Substitutions in a nanobody directed at a CsbD-like protein

The target was the CsbD-like protein from Halanaerobium: MDKQQLKSDWDDLKDSVQQKWDELTDQDFSEIKGDKDKLISHIQDKYQQSKEKATQEVNKWLAKFDK

The starting nanobody, numbered sequentially along its chain, was: DVQLVESGGGLVQAGGSLRVSCAASGRTRLILGMGWFRQAPGKEREFVAAISLIDDTTYYADSVKGRFTISRDSAKNTVYLQMNSLKPEDTAVYYCAASNAADDDYYPRPSRYKYWGQGTQVTVSS

Every structure and every effect on binding described here was predicted by computation, not measured.

In trial 1, when I31Q, L32F and D103R were introduced into the starting design, the initial parent sequence, predicted binding declined sharply. In CDR1, I31 had made a backbone hydrogen bond to target K67, and L32 had rested against target K64, F65 and K67. In CDR3, D103 had hydrogen-bonded to target Q19. The variant could not be placed reliably, leaving the cause unresolved.

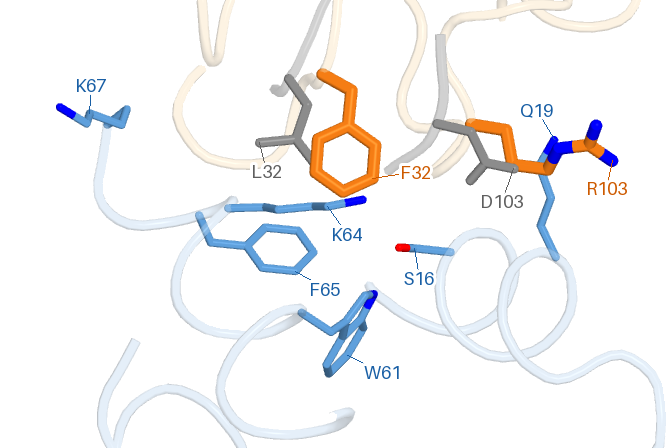
L32F and D103R near target Q19, K64, F65 and K67, with old side chains gray, new ones orange and target residues blue. In every panel, a dashed line is a polar contact in that particular model; the text follows the consensus of the predictions, so the two can differ.

Once N100D, A101Q and D103S were introduced in trial 2, the modelled interaction weakened greatly, and no dependable complex emerged. Binder N100 had hydrogen-bonded to target S16 and the backbone of target D12. An aspartate there may have been repelled by the target's acidic D12 and D15, although the other substitutions could have contributed.

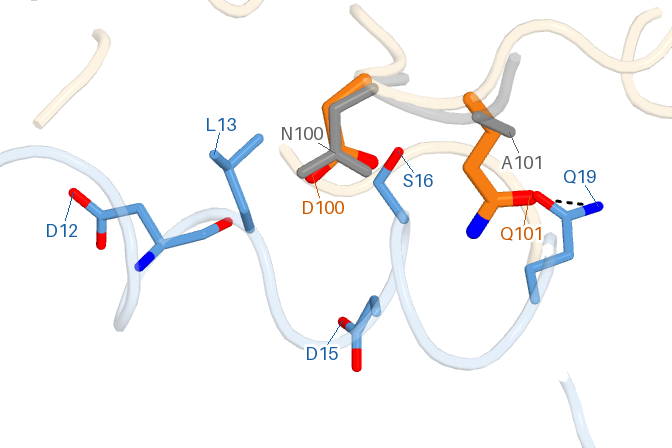
N100D and A101Q beside target D12, D15, S16 and Q19.

In trial 3, predicted engagement of the target by the L30I, L32K variant waned severely. Binder L30 had lain against D9, D12 and L13 on a target helix. Branching closer to the backbone at 30, or a charge at 32 near the target's lysines, might have spoiled the fit, but the new geometry was uncertain.

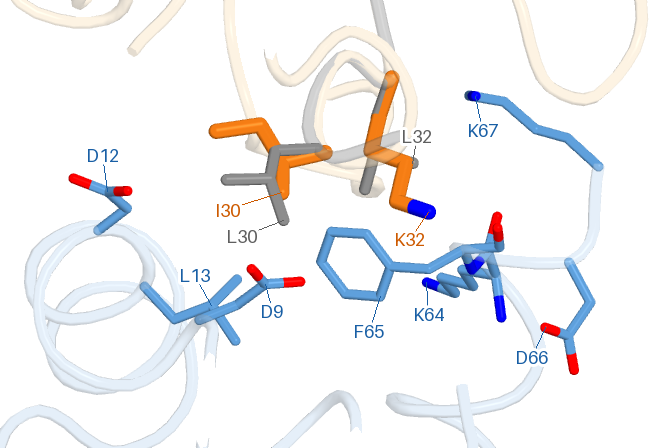
L30I and L32K, overlaid on the parent's pose, with target D9, D12, L13 and K64 to K67.

Given R27K, I31V and A101L in trial 4, computed binding rose. K27 preserved the salt bridges to target D9 and D12, and V31 kept the backbone bond to target K67. L101 packed against target S16 and Q19, which alanine had only grazed. Binder K114 gained a hydrogen bond to the backbone of target D12, while L32, N100 and R112 of the binder lost some packing. All three substitutions entered the parent sequence.

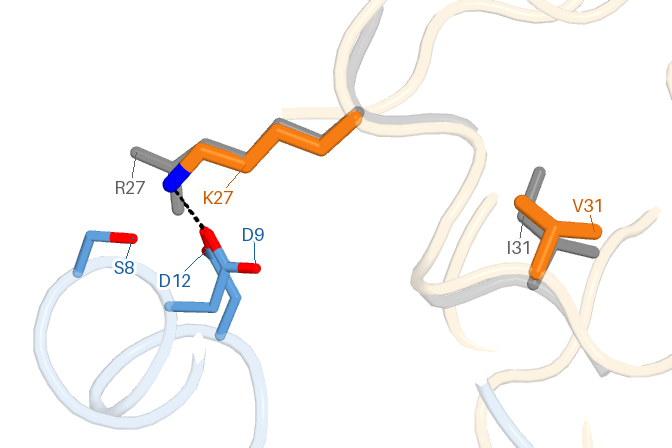
R27K and I31V, shown with target S8, D9 and D12.

The K27N, L32N variant of trial 5 was built from this new parent sequence and was predicted to be much the weaker binder. N27 offered a hydrogen bond to target D9 in place of the salt bridges. N32 still touched target F65 and K67 and hydrogen-bonded to the latter, but binder T28 lost its own bond to that lysine. Neutral polar contacts apparently replaced charge pairing and nonpolar packing poorly.

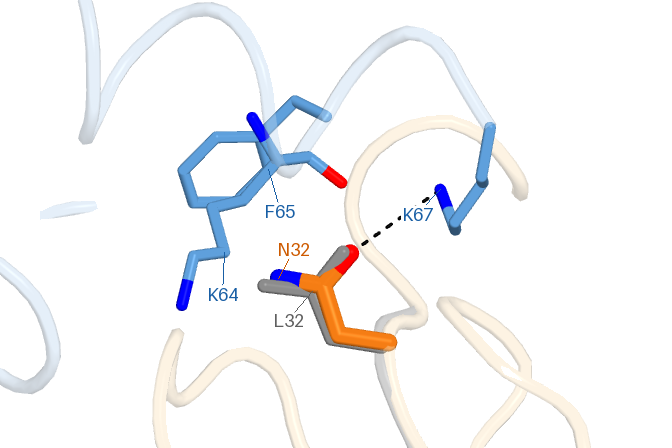
L32N beside target K64, F65 and K67.

When T28S, L32G and L101Y were introduced in trial 6, predicted binding declined steeply. Glycine removed the side chain that had met target F65 and K67, and tyrosine added bulk where L101 had met target S16 and Q19. Either could have mattered, but there was no trustworthy structure to consult.

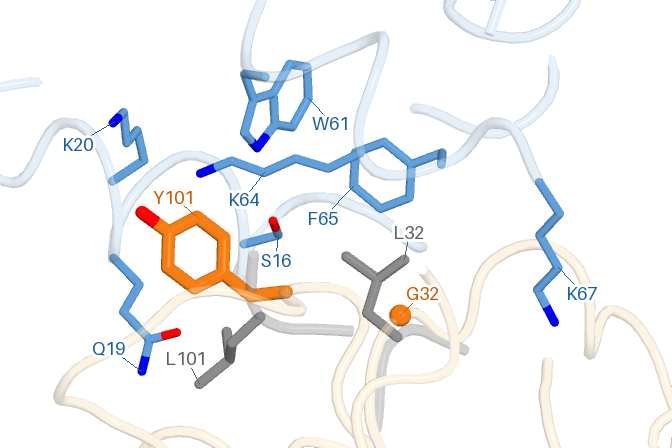
L101Y and L32G with target S16, Q19, F65 and K67.

Once V31I and L101A were introduced in trial 7, the modelled interaction persisted essentially unaltered, and the parent sequence was retained. A101 gave up the packing against target S16 and Q19, while binder L32, N100 and R112 recovered their earlier contacts. Because this variant differed from the start only by R27K, that substitution probably supplied most of the gain in trial 4, although the unchanged salt bridges did not explain why.

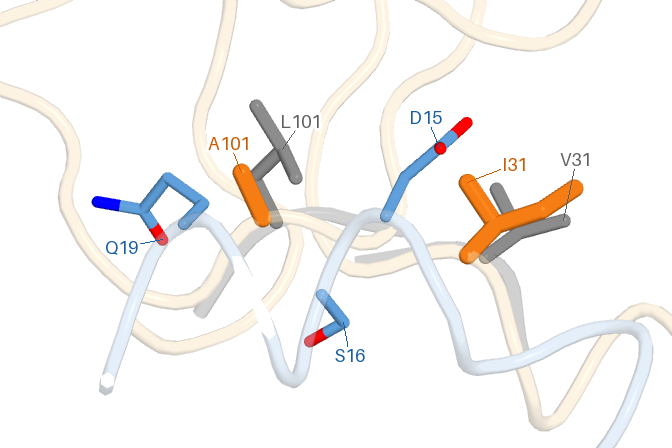
L101A and V31I, shown with target D15, S16 and Q19.

In trial 8, predicted engagement by the K27V, T28D, K114N variant waned drastically, and its placement was unclear. The binder's K27 had paired with target D9 and D12, and its K114 with target D15. Removing both positive charges while adding a negative one plausibly made a poor match for this acidic helix.

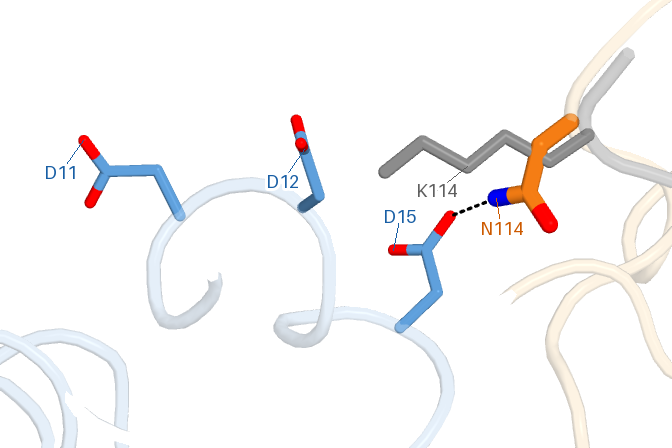
K114N near target D11, D12 and D15.

Given R29Q, L30K and N100Y in trial 9, computed binding dropped a long way. The substitutions removed the arginine paired with target D9, the leucine against target L13 and the asparagine bonded to target D12 and S16. With no credible model of the complex, these losses could not be weighed separately.

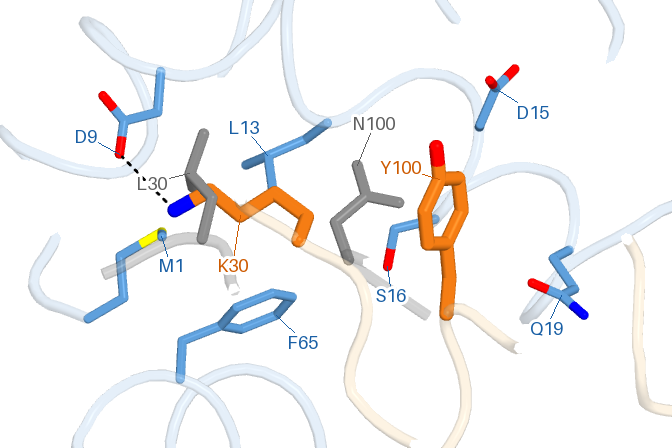
L30K and N100Y with target D9, L13, D15, S16 and Q19.

The K27I, R29G variant, built for trial 10, was predicted to bind far more weakly than the parent sequence and had no well-defined orientation. Both replaced residues had formed salt bridges with target D9. The result again suggested a need for positive charge in CDR1, though glycine may also have loosened the loop.

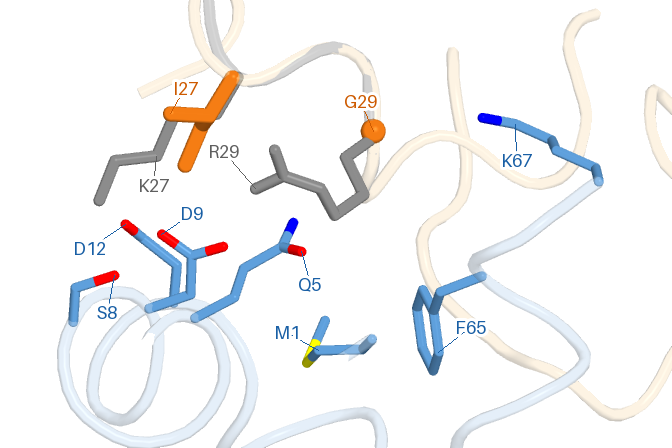
R29G and K27I near target Q5, S8, D9 and D12.

When L30F and L32I were introduced in trial 11, predicted binding declined markedly. Both new side chains touched the same target residues as the leucines had. Elsewhere, however, binder K27 lost its salt bridge to target D9, binder L53 its contact with target K67, and binder N100 its bond to the backbone of target D12. Hydrophobicity alone seemed insufficient, perhaps because the altered shapes displaced neighboring contacts.

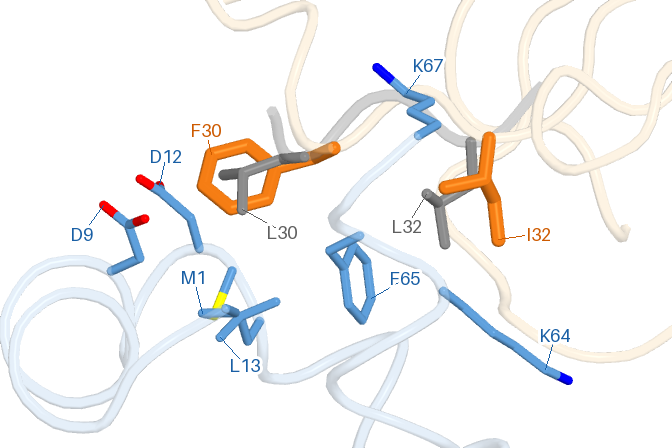
L30F and L32I with target D9, D12, L13, F65 and K67.

Once L30R and L32F were introduced in trial 12, the computed interaction weakened severely. Arginine brought a charge to the position that had packed against target L13, and phenylalanine enlarged the one facing target F65 and K67. A poor fit was plausible at either, but the modelled arrangement was too doubtful to show it.

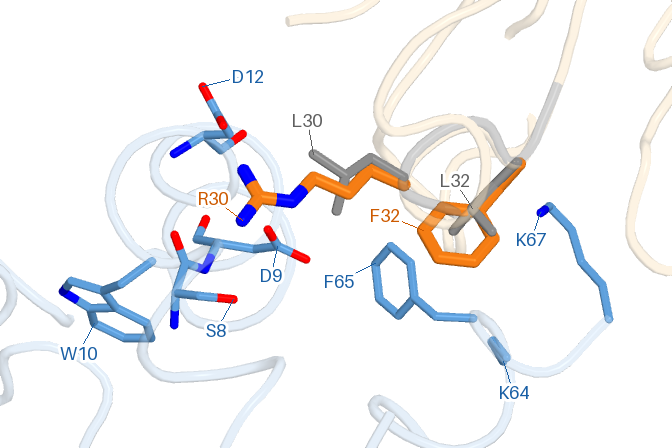
L30R and L32F, overlaid on the parent's pose, with target D9, D12, K64, F65 and K67.

In trial 13, predicted engagement by the L30V, L32G variant waned greatly. V30 still reached target D9, D12 and L13, but G32 made no lasting contact. Binder A102 also lost its backbone bond to target K64, and binder K114 its salt bridge to target D15. New hydrogen bonds from CDR1 to target S8 apparently could not compensate.

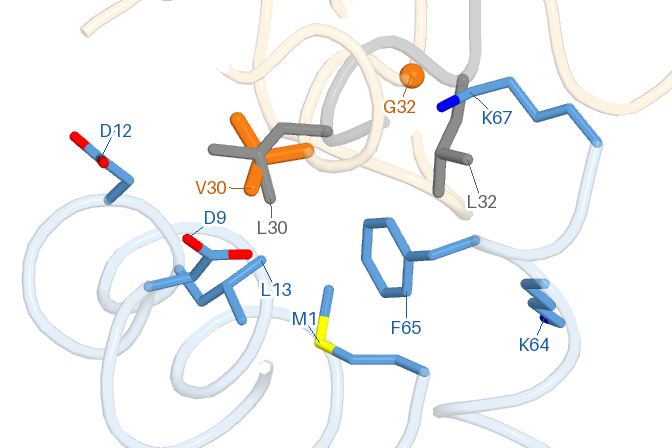
L30V and L32G with target D9, D12, L13, F65 and K67.

Given L30F, V31L and L53F in trial 14, expected binding dropped sharply. V31, through its backbone, and L53 in CDR2 had both contacted target K67, while L30 had faced the acidic helix. All three side chains grew, so crowding was a possible cause, although no reliable binding mode was found.

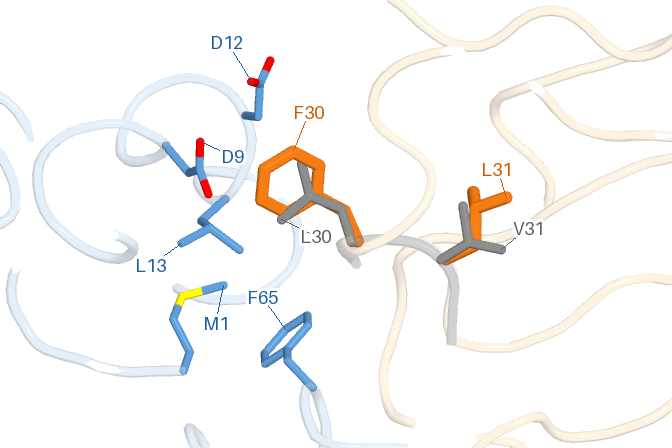
L30F and V31L near target M1, D9, D12, L13 and F65.

The L101S, D103R variant of trial 15 was predicted to be neither appreciably stronger nor weaker, and the parent sequence stood. S101 traded packing for a hydrogen bond to target Q19. R103 lay against that glutamine and bonded to its backbone, whereas D103 had scarcely reached it. This tolerance of arginine suggested that the loss in trial 1 arose mainly in CDR1.

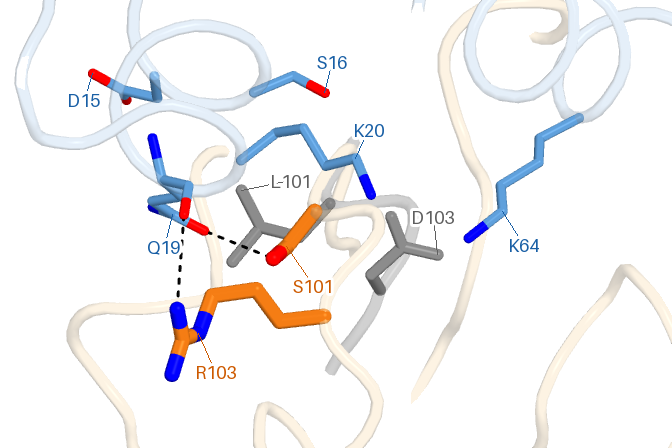
L101S and D103R beside target S16, Q19 and K20.

When A102T and D103L were introduced in trial 16, predicted binding improved. A102 had packed against target K64 and bonded to it through the backbone. T102 hydrogen-bonded to that lysine and made a backbone bond to target Q19, while L103 had no persistent contact. Binder L32 regained target K64, and binder K114 lost its salt bridge to target D15. Threonine's hydroxyl may have helped, as may removing a negative charge near an acidic surface. Both substitutions entered the parent sequence.

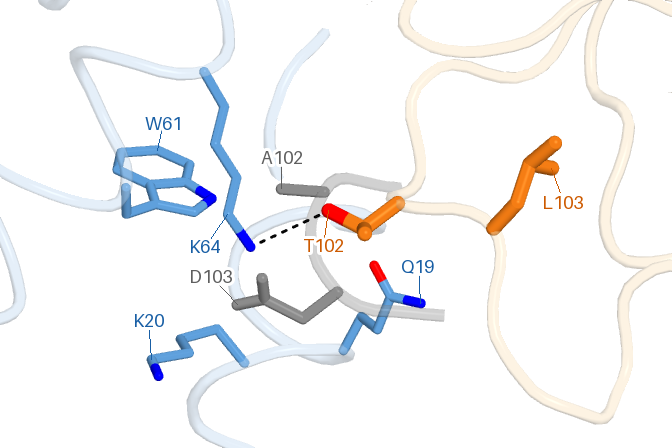
A102T and D103L near target Q19, K20, W61 and K64.

Once L30R and I54V were introduced in trial 17, the modelled interaction weakened greatly. V54 kept the contact with target K64. R30 formed a salt bridge with target D12 but left target D9 and L13, and the binder shifted. Its K27 lost target D9, its L32 lost target K64, and its N100 lost the bond to target D12. The new charge pair seemingly could not repay the disrupted fit.

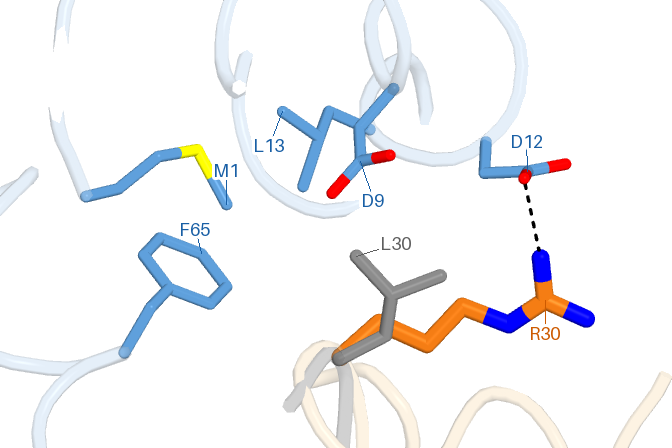
L30R with target D9, D12 and L13.

The best design was therefore that of trial 16, carrying R27K, I31V, A101L, A102T and D103L. It was predicted to bind far better than the start, with moderate confidence in the modelled interface. Its sequence was: DVQLVESGGGLVQAGGSLRVSCAASGKTRLVLGMGWFRQAPGKEREFVAAISLIDDTTYYADSVKGRFTISRDSAKNTVYLQMNSLKPEDTAVYYCAASNLTLDDYYPRPSRYKYWGQGTQVTVSS

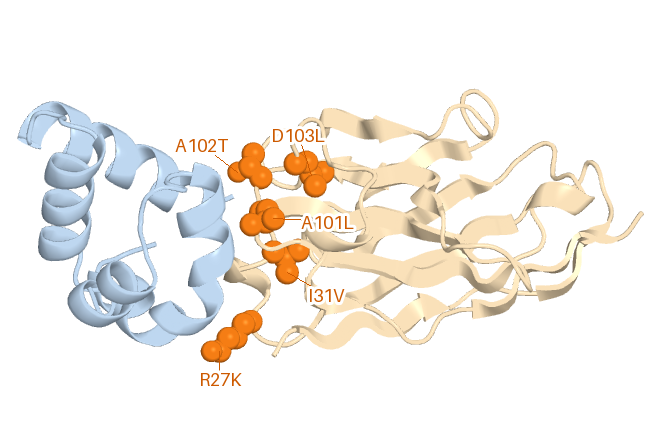
The final complex, with the target pale blue, the binder pale orange and side chains that differ from the start as orange spheres.

Overall, the predictions favored a binder whose CDR1 spanned the target's acidic helix and its C-terminal end. Positive side chains suited binder positions 27 and 29, particularly lysine at 27 opposite target D9 and D12. In the final model, binder R29 lay against target Q5 and joined T28 and V31 in offering backbone bonds to target K67. Leucine was preferred at 30, against target D9, D12 and L13, and at 32, against target K64, F65 and K67, with binder L53 and I54 also meeting those lysines. Every variant that altered L30 or L32 fared far worse, although neither was ever changed alone.

In CDR3, the predictions favored keeping N100 for its hydrogen bonds to target D12 and S16, and pairing L103 with T102, which linked target Q19 and K64. Binder position 101 accepted alanine, leucine or serine, and 103 accepted either charge or none. The changes to avoid were stripping positive charge from CDR1, reshaping its two leucines or making them polar, and probably adding acidic residues opposite the target's aspartates.